User: What is the starting design, and how does it sit on its target?

Model: It is a nanobody against a pyridoxal-dependent decarboxylase from Pseudomonadota, possibly just one domain of the enzyme. All structures and binding effects here are computed estimates that experiments would have to confirm.

Target: NTIGSSEACMLGGMAMKWRWRKRMEAAGKPTDKPNLVCGPVQICWHKFARYWDVELREIPMRPCQLFMDPKRMIEACDENTIGVVPTFG

Starting nanobody: EVQLQASGGGFVQPGGSLRLSCAASGYTDLGPAVGWFRQAPGKEREFVSAILLGFPDSTYYADSVKGRFTISRDNSKNTVYLQMNSLRAEDTATYYCAPGGRVRGRSSSESYNYWGQGTQVTVSS

Numbering runs sequentially along each chain, without an antibody scheme. In CDR2, Phe55 lies against target Gly12 and Met16, Leu52 meets Met73 and Val84, and Leu53 forms a backbone hydrogen bond with Val84. Framework Phe47 and Tyr60 cover target Pro70. In CDR3, Gly101 hydrogen-bonds to the backbone of target Ile74 and Cys77, while CDR1's Asp29 forms a salt bridge with target Arg23. This design is the first baseline.

User: In CDR2, Gly54 grazes target Met16, Arg19 and Val84, and Phe55 rests on Gly12 and Met16. Would dropping Gly54Leu/Phe55Val mean missing a better predicted binder?

Model: No, predicted binding falls sharply, and no reliable pose emerges. Leucine may crowd the loop while valine gives up aromatic surface, but the two effects can't be separated.

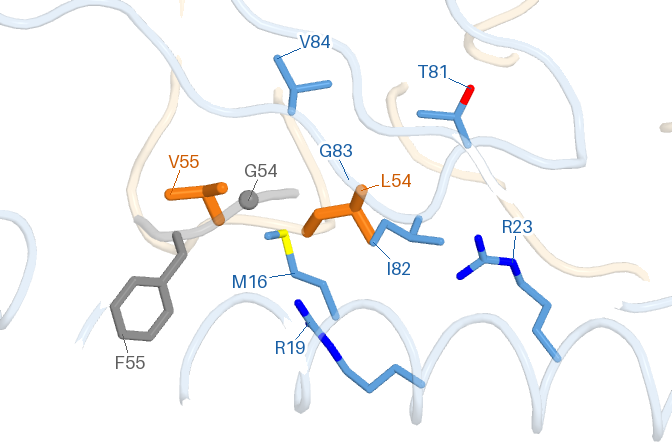
Gly54Leu/Phe55Val overlaid on the baseline pose near Met16, Arg19 and Val84, with old side chains gray, new ones orange and target residues blue. Only one of the repeated predictions is pictured each time, with dashes for its possible hydrogen bonds; some don't hold up in repeat predictions, and the text doesn't count them.

User: Leu53 bonds to target Val84 through its backbone. Briefly, what is predicted for Leu53Arg?

Model: It improves binding and becomes the baseline. Arg53 keeps that bond, Phe55 adds its own backbone bond to Val84, and Pro56 now meets target Pro86. Arg53 sits near the like charge of target Arg23, so the gain probably comes from a better-seated CDR2 rather than electrostatics.

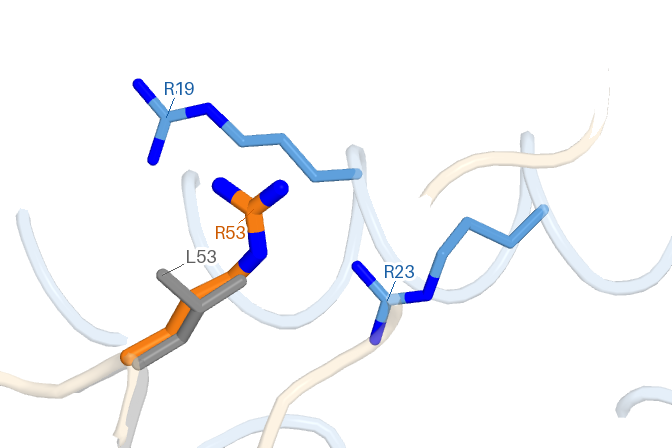
Leu53Arg with target Arg19 and Arg23.

User: CDR1's Pro32 touches target Thr81, and Arg53 bonds to Val84 near Arg23. Would Pro32Leu/Arg53Ser be expected to bind better or worse than the baseline?

Model: Worse, in the prediction. Leu32 reaches target Cys77, Thr81 and Gly83, and Ser53 keeps the backbone bond, but binder Ala33 loses Cys77 and Ala50 loses Ile74. The larger leucine may lift its neighbours away, though losing the arginine could also be responsible.

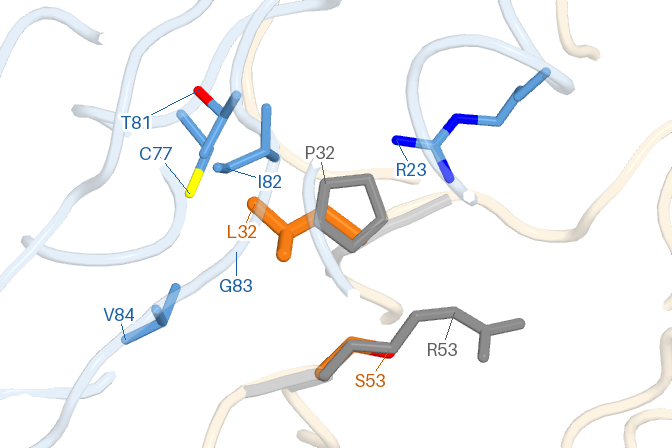
Pro32Leu/Arg53Ser with target Arg23, Cys77, Thr81 and Val84.

User: Arg53Ile removes the positive charge beside target Arg23. Can I order it without expecting to lose binding?

Model: No, binding is predicted to drop, and the pose becomes uncertain. Isoleucine branches close to the backbone, which may hinder the bond to Val84 that leucine, arginine and serine all allow.

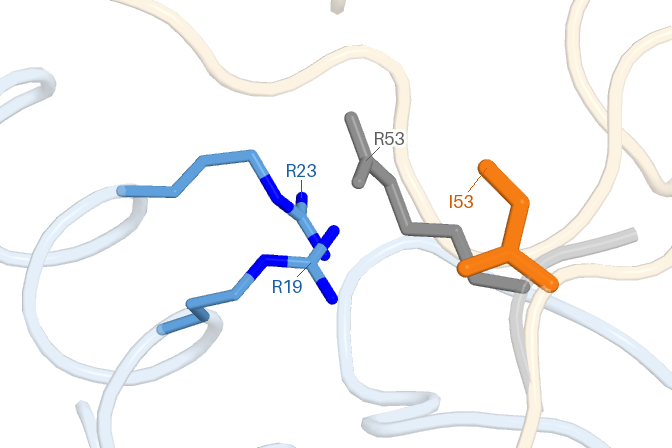
Arg53Ile with target Arg19 and Arg23.

User: Phe55 now contacts target Ala8, Gly12, Met16 and Trp45 and bonds to Val84, while Gly101 bonds to Ile74 and Cys77. Is predicted binding lower or higher after Phe55Trp/Gly101Ala?

Model: Neither; it is essentially the same, so the baseline stays. Trp55 covers target Gly12, Ala15 and Met16 but loses Ala8, Trp45 and the Val84 bond. Ala101 bonds only to Cys77, and Pro56 leaves Pro86. The larger ring seems to fit by trading contacts.

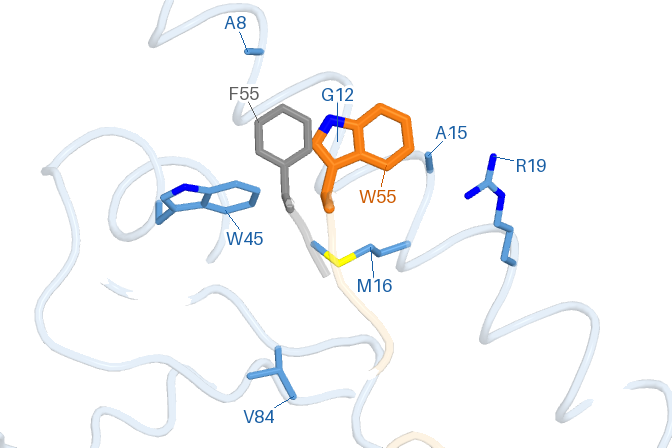
Phe55Trp with target Gly12, Ala15, Met16 and Trp45.

User: Gly31 in CDR1 has no lasting contact with the target. Is Gly31Pro predicted to bind worse than the baseline?

Model: Yes, far worse, with no dependable pose. Contacts don't explain this. A second proline directly before Pro32 may force the loop into an unsuitable shape.

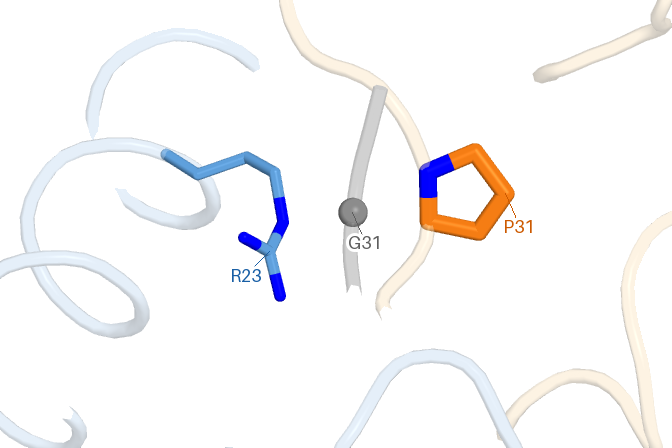
Gly31Pro with target Arg23.

User: Leu52 leans on target Met73 and Val84, while CDR3's Val103 makes no consistent contact. If I skip Leu52Ser/Val103Ala, do I miss a predicted gain?

Model: Yes, a large one, and this variant becomes the baseline. Ser52 still touches both residues, Ala103 remains free of steady contact, and binder Ala33 gains target Met73. A smaller residue at 52 might let the surfaces settle closer, but neither change appears alone, so the credit stays with the pair.

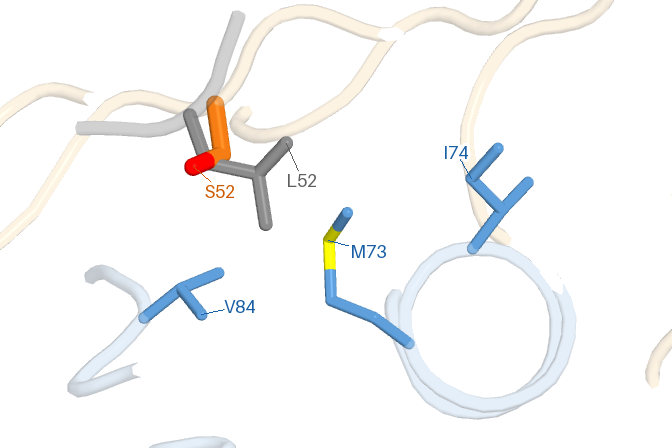
Leu52Ser with target Met73, Ile74 and Val84.

User: Ser107 in CDR3 doesn't steadily touch the target either. What does Ser107Tyr do to modelled binding?

Model: It impairs it severely. Tyr107 reaches target Glu75, but the pose shifts: Phe55 loses Trp45 and its bond to Val84, and Pro56 loses Pro86. Accommodating the ring apparently pulls CDR2 out of place.

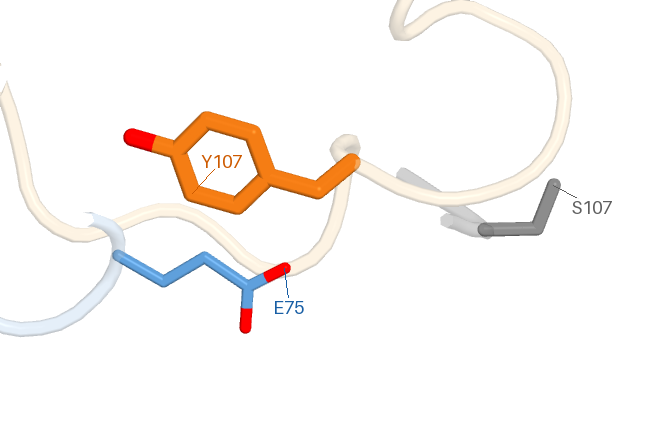
Ser107Tyr with target Glu75, the earlier binder overlaid on the variant's pose.

User: Gly54 lightly brushes target Met16, Gly83 and Val84. Should Gly54Ser bind better or worse in the model?

Model: Much worse, by prediction, and it finds no convincing pose. Since even serine is costly, this position probably needs glycine's lack of bulk or its unusual backbone angles.

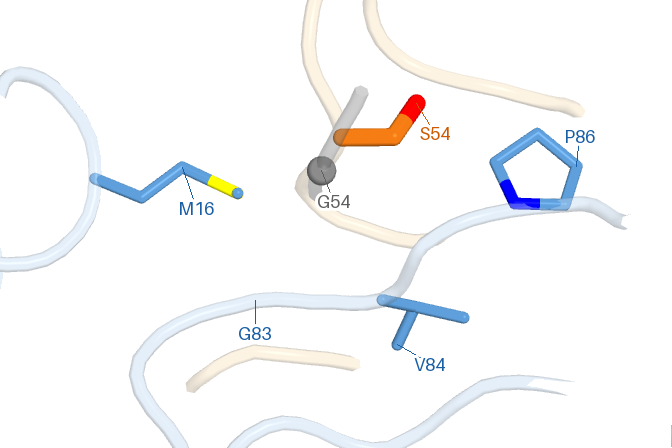
Gly54Ser with target Met16, Gly83, Val84 and Pro86.

User: Binder Ala33 sits against target Met73 and Cys77, and Ala50 against Ile74. Can I order Ala33Leu/Ala50Phe and expect binding to hold?

Model: No, a steep drop is predicted, with no trustworthy pose. Hydrophobic side chains suit this patch chemically, but the alanines already reach it, so one or both replacements probably lack room.

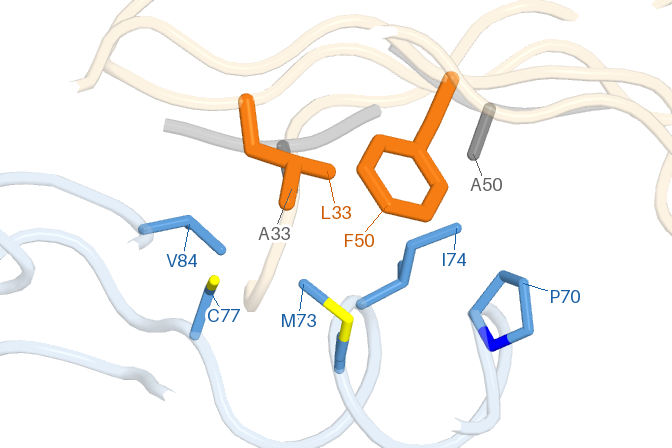
Ala33Leu/Ala50Phe with target Met73, Ile74 and Cys77.

User: Gly54 skirts target Met16, Gly83 and Val84, and Phe55 covers Gly12, Met16 and Trp45. Does Gly54Phe/Phe55Gln lower or raise computed binding?

Model: It lowers the estimate greatly and leaves the pose unresolved. Losing Gly54 may be enough, as with serine, and polar glutamine also seems a poor match for the nonpolar patch under Phe55.

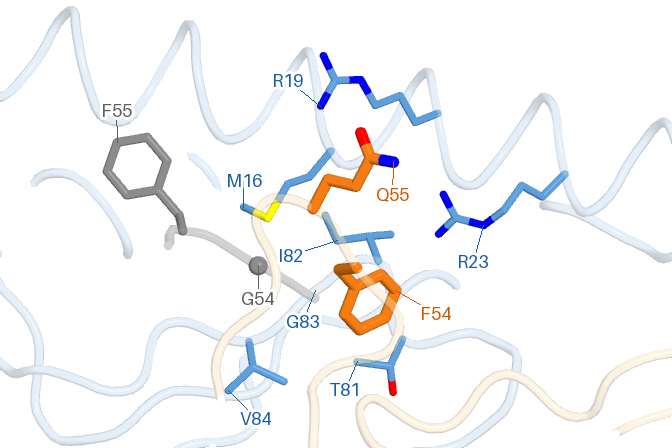
Gly54Phe/Phe55Gln overlaid on the baseline pose near target Met16, Gly83 and Val84.

User: CDR3's Ser108 only just reaches target Glu75. Is Ser108Leu expected to bind worse than the baseline?

Model: No, it is predicted to bind better and becomes the baseline. Leu108 lies against target Lys71 and Glu75, and its backbone hydrogen-bonds to Glu75. Both charged residues have hydrocarbon stems, which leucine can probably cover while leaving their tips in water.

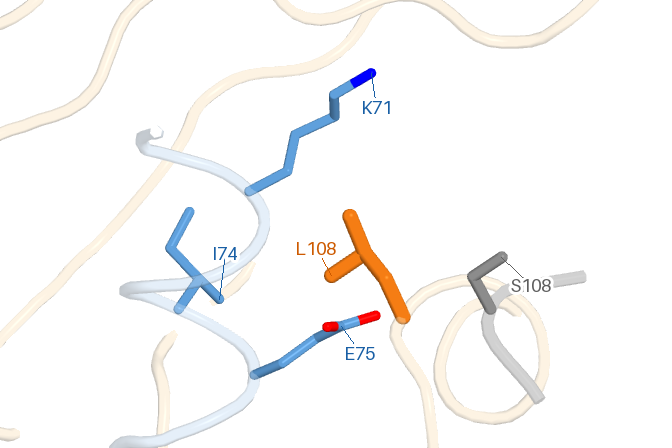
Ser108Leu with target Lys71, Ile74 and Glu75.

User: Gly100 in CDR3 skims target Ile74 and Cys77, and Leu108 holds Lys71 and Glu75. Would leaving out Gly100Glu/Leu108Ile cost me a better predicted binder?

Model: No, predicted binding declines heavily, and no clear pose remains. Glutamate may be pressing a charge against a nonpolar surface, although this pair alone can't show which change is responsible.

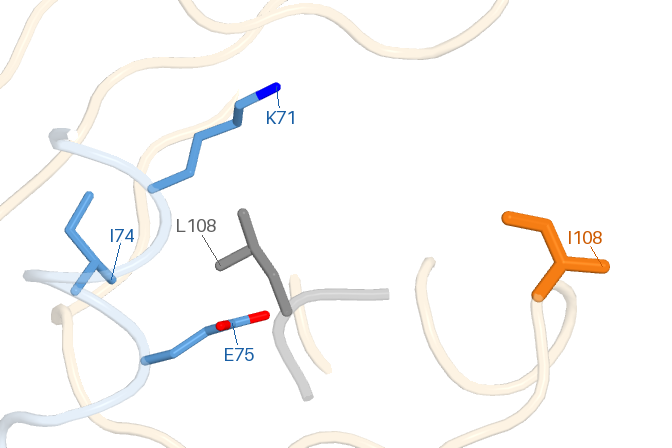
Leu108Ile overlaid on the baseline pose near target Lys71, Ile74 and Glu75.

User: CDR2's Ser58 makes glancing contact with target Pro86. In short, what is predicted for Ser58Thr?

Model: No real effect on binding, so the baseline stands. Thr58 meets Pro86 more fully, presumably through its extra methyl, while binder Ala33 loses Met73. The two may offset each other.

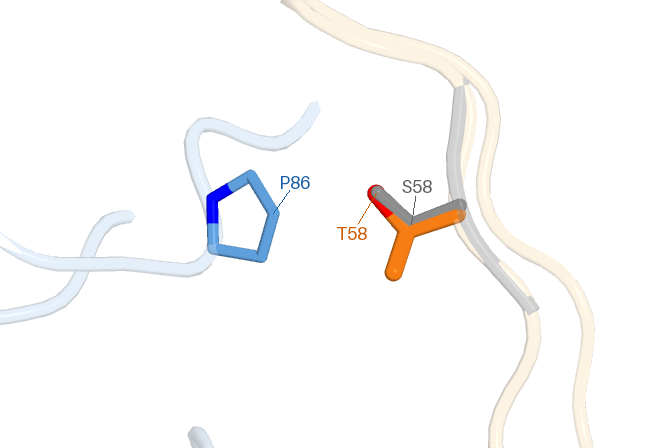
Ser58Thr with target Pro86.

User: Would Gly100Asp, at that glycine beside target Ile74 and Cys77, be predicted to bind better or worse?

Model: The prediction is far worse, without a credible pose. Aspartate adds bulk and a negative charge where target Glu75 and Asp78 are also nearby. Crowding, repulsion or lost backbone freedom could each explain it.

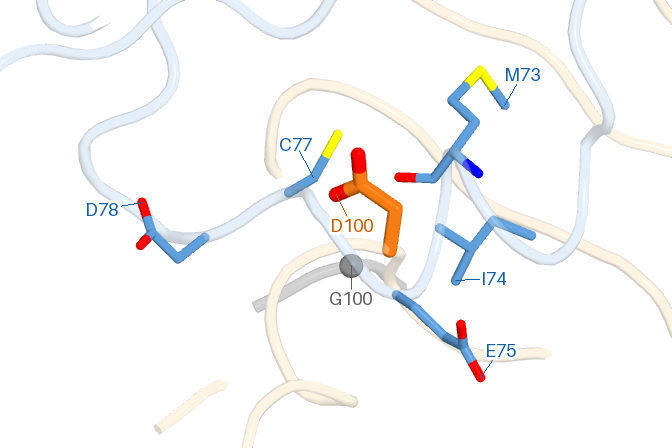
Gly100Asp overlaid on the baseline pose near target Ile74, Glu75, Cys77 and Asp78.

User: Leu108 covers target Lys71 and Glu75. Can I order Leu108Ile by itself without an expected loss?

Model: Yes, predicted binding holds steady, and the baseline keeps leucine. Ile108 trades Lys71 for Ile74 and retains its contact and backbone bond with Glu75. Either aliphatic shape seems to serve, which points to Gly100Glu as the problem in the earlier pair.

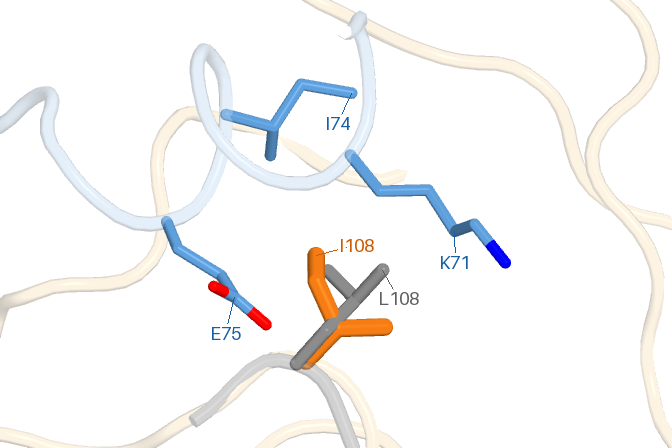
Leu108Ile with target Lys71, Ile74 and Glu75.

User: Binder Gly35 lies at the edge of target Ile74, and Ser107 now grazes Glu75. Is predicted binding lower or higher with Gly35Asp/Ser107Tyr?

Model: Far lower, and the model can't place the binder reliably. Tyr107 was already costly alone, so the share due to Asp35 is unknown, though a charge beside Ile74 seems unfavorable.

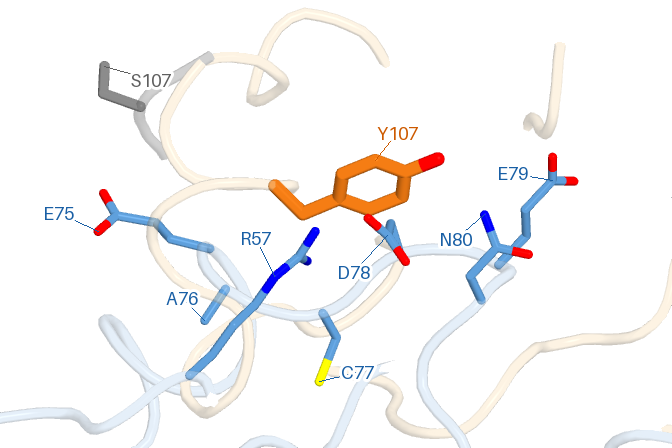
Ser107Tyr overlaid on the baseline pose near target Glu75, Cys77 and Asp78.

User: Gly54 borders target Met16, Gly83 and Val84, while Leu108 rests on Lys71 and Glu75. Is Gly54Leu/Leu108Arg worse in the prediction?

Model: Yes, modelled binding is much weaker, with no settled pose. Every variant replacing Gly54 fares this way, so this says little about arginine at 108, which could pair with Glu75 or repel Lys71.

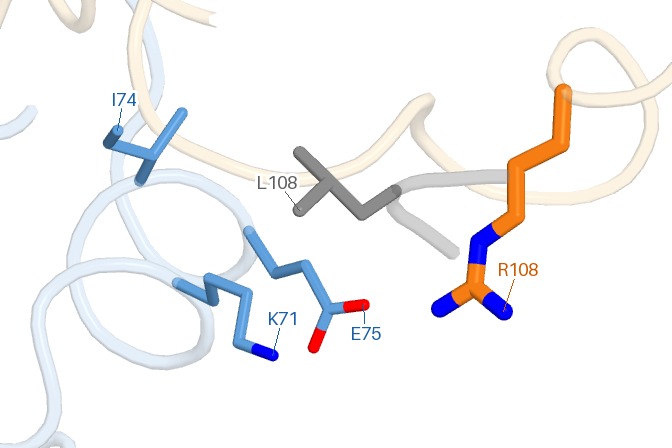
Leu108Arg overlaid on the baseline pose near target Lys71, Ile74 and Glu75.

User: Gly101 currently bonds to the backbone of target Cys77. If I pass over Gly101Ala alone, do I miss a predicted improvement?

Model: No, predicted binding is about the same, and glycine stays. Ala101 bonds to both Ile74 and Cys77, binder Ala33 swaps Met73 for Cys77, and Leu108 loses its packing against Glu75. A methyl appears tolerable because the position works through its backbone.

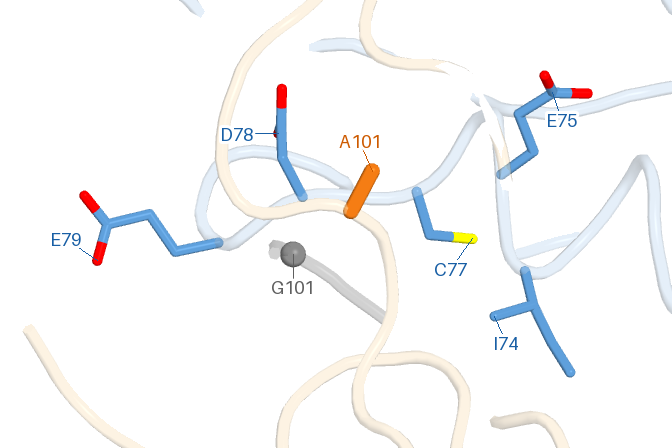
Gly101Ala with target Ile74, Glu75 and Cys77.

User: Which design comes out best overall?

Model: The one carrying Leu52Ser/Leu53Arg/Val103Ala/Ser108Leu. It is predicted to bind far better than the start, with moderate confidence in the modelled interface.

Final nanobody: EVQLQASGGGFVQPGGSLRLSCAASGYTDLGPAVGWFRQAPGKEREFVSAISRGFPDSTYYADSVKGRFTISRDNSKNTVYLQMNSLRAEDTATYYCAPGGRARGRSLSESYNYWGQGTQVTVSS

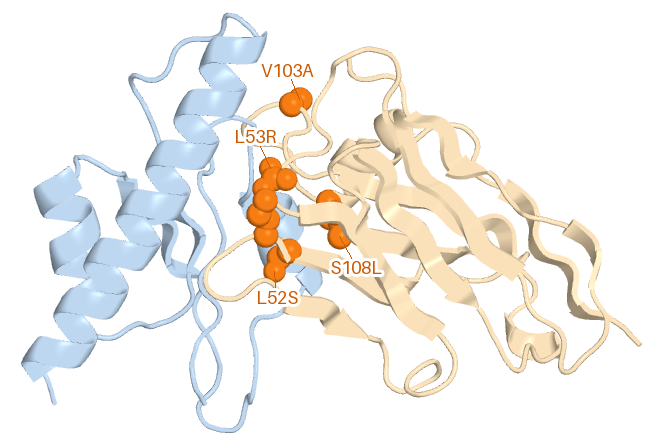
The final complex, with the target pale blue, the binder pale orange and side chains that differ from the start as orange spheres.

User: So what does this target want from a binder?

Model: The predictions favor a close, largely nonpolar fit secured by backbone hydrogen bonds, from binder positions 53 and 55 to target Val84 and from 101 to Cys77. An aromatic residue at 55 suits the patch around target Gly12, Met16 and Trp45, with Pro56 against Pro86. Framework Phe37, Phe47 and Tyr60 cover the helix running from target Pro70 to Ile74, and leucine or isoleucine at 108 lies along Glu75.

Arginine is the best residue tried at 53, despite target Arg23 nearby. Serine at 52 is favored together with alanine at 103, and either glycine or alanine serves at 101.

The predictions argue against replacing Gly54, and against acidic residues at 100, proline at 31, isoleucine at 53, tyrosine at 107, or enlarging Ala33 and Ala50 together. Several of these positions hardly touch the target, yet their small side chains appear to let the rest of the interface fit.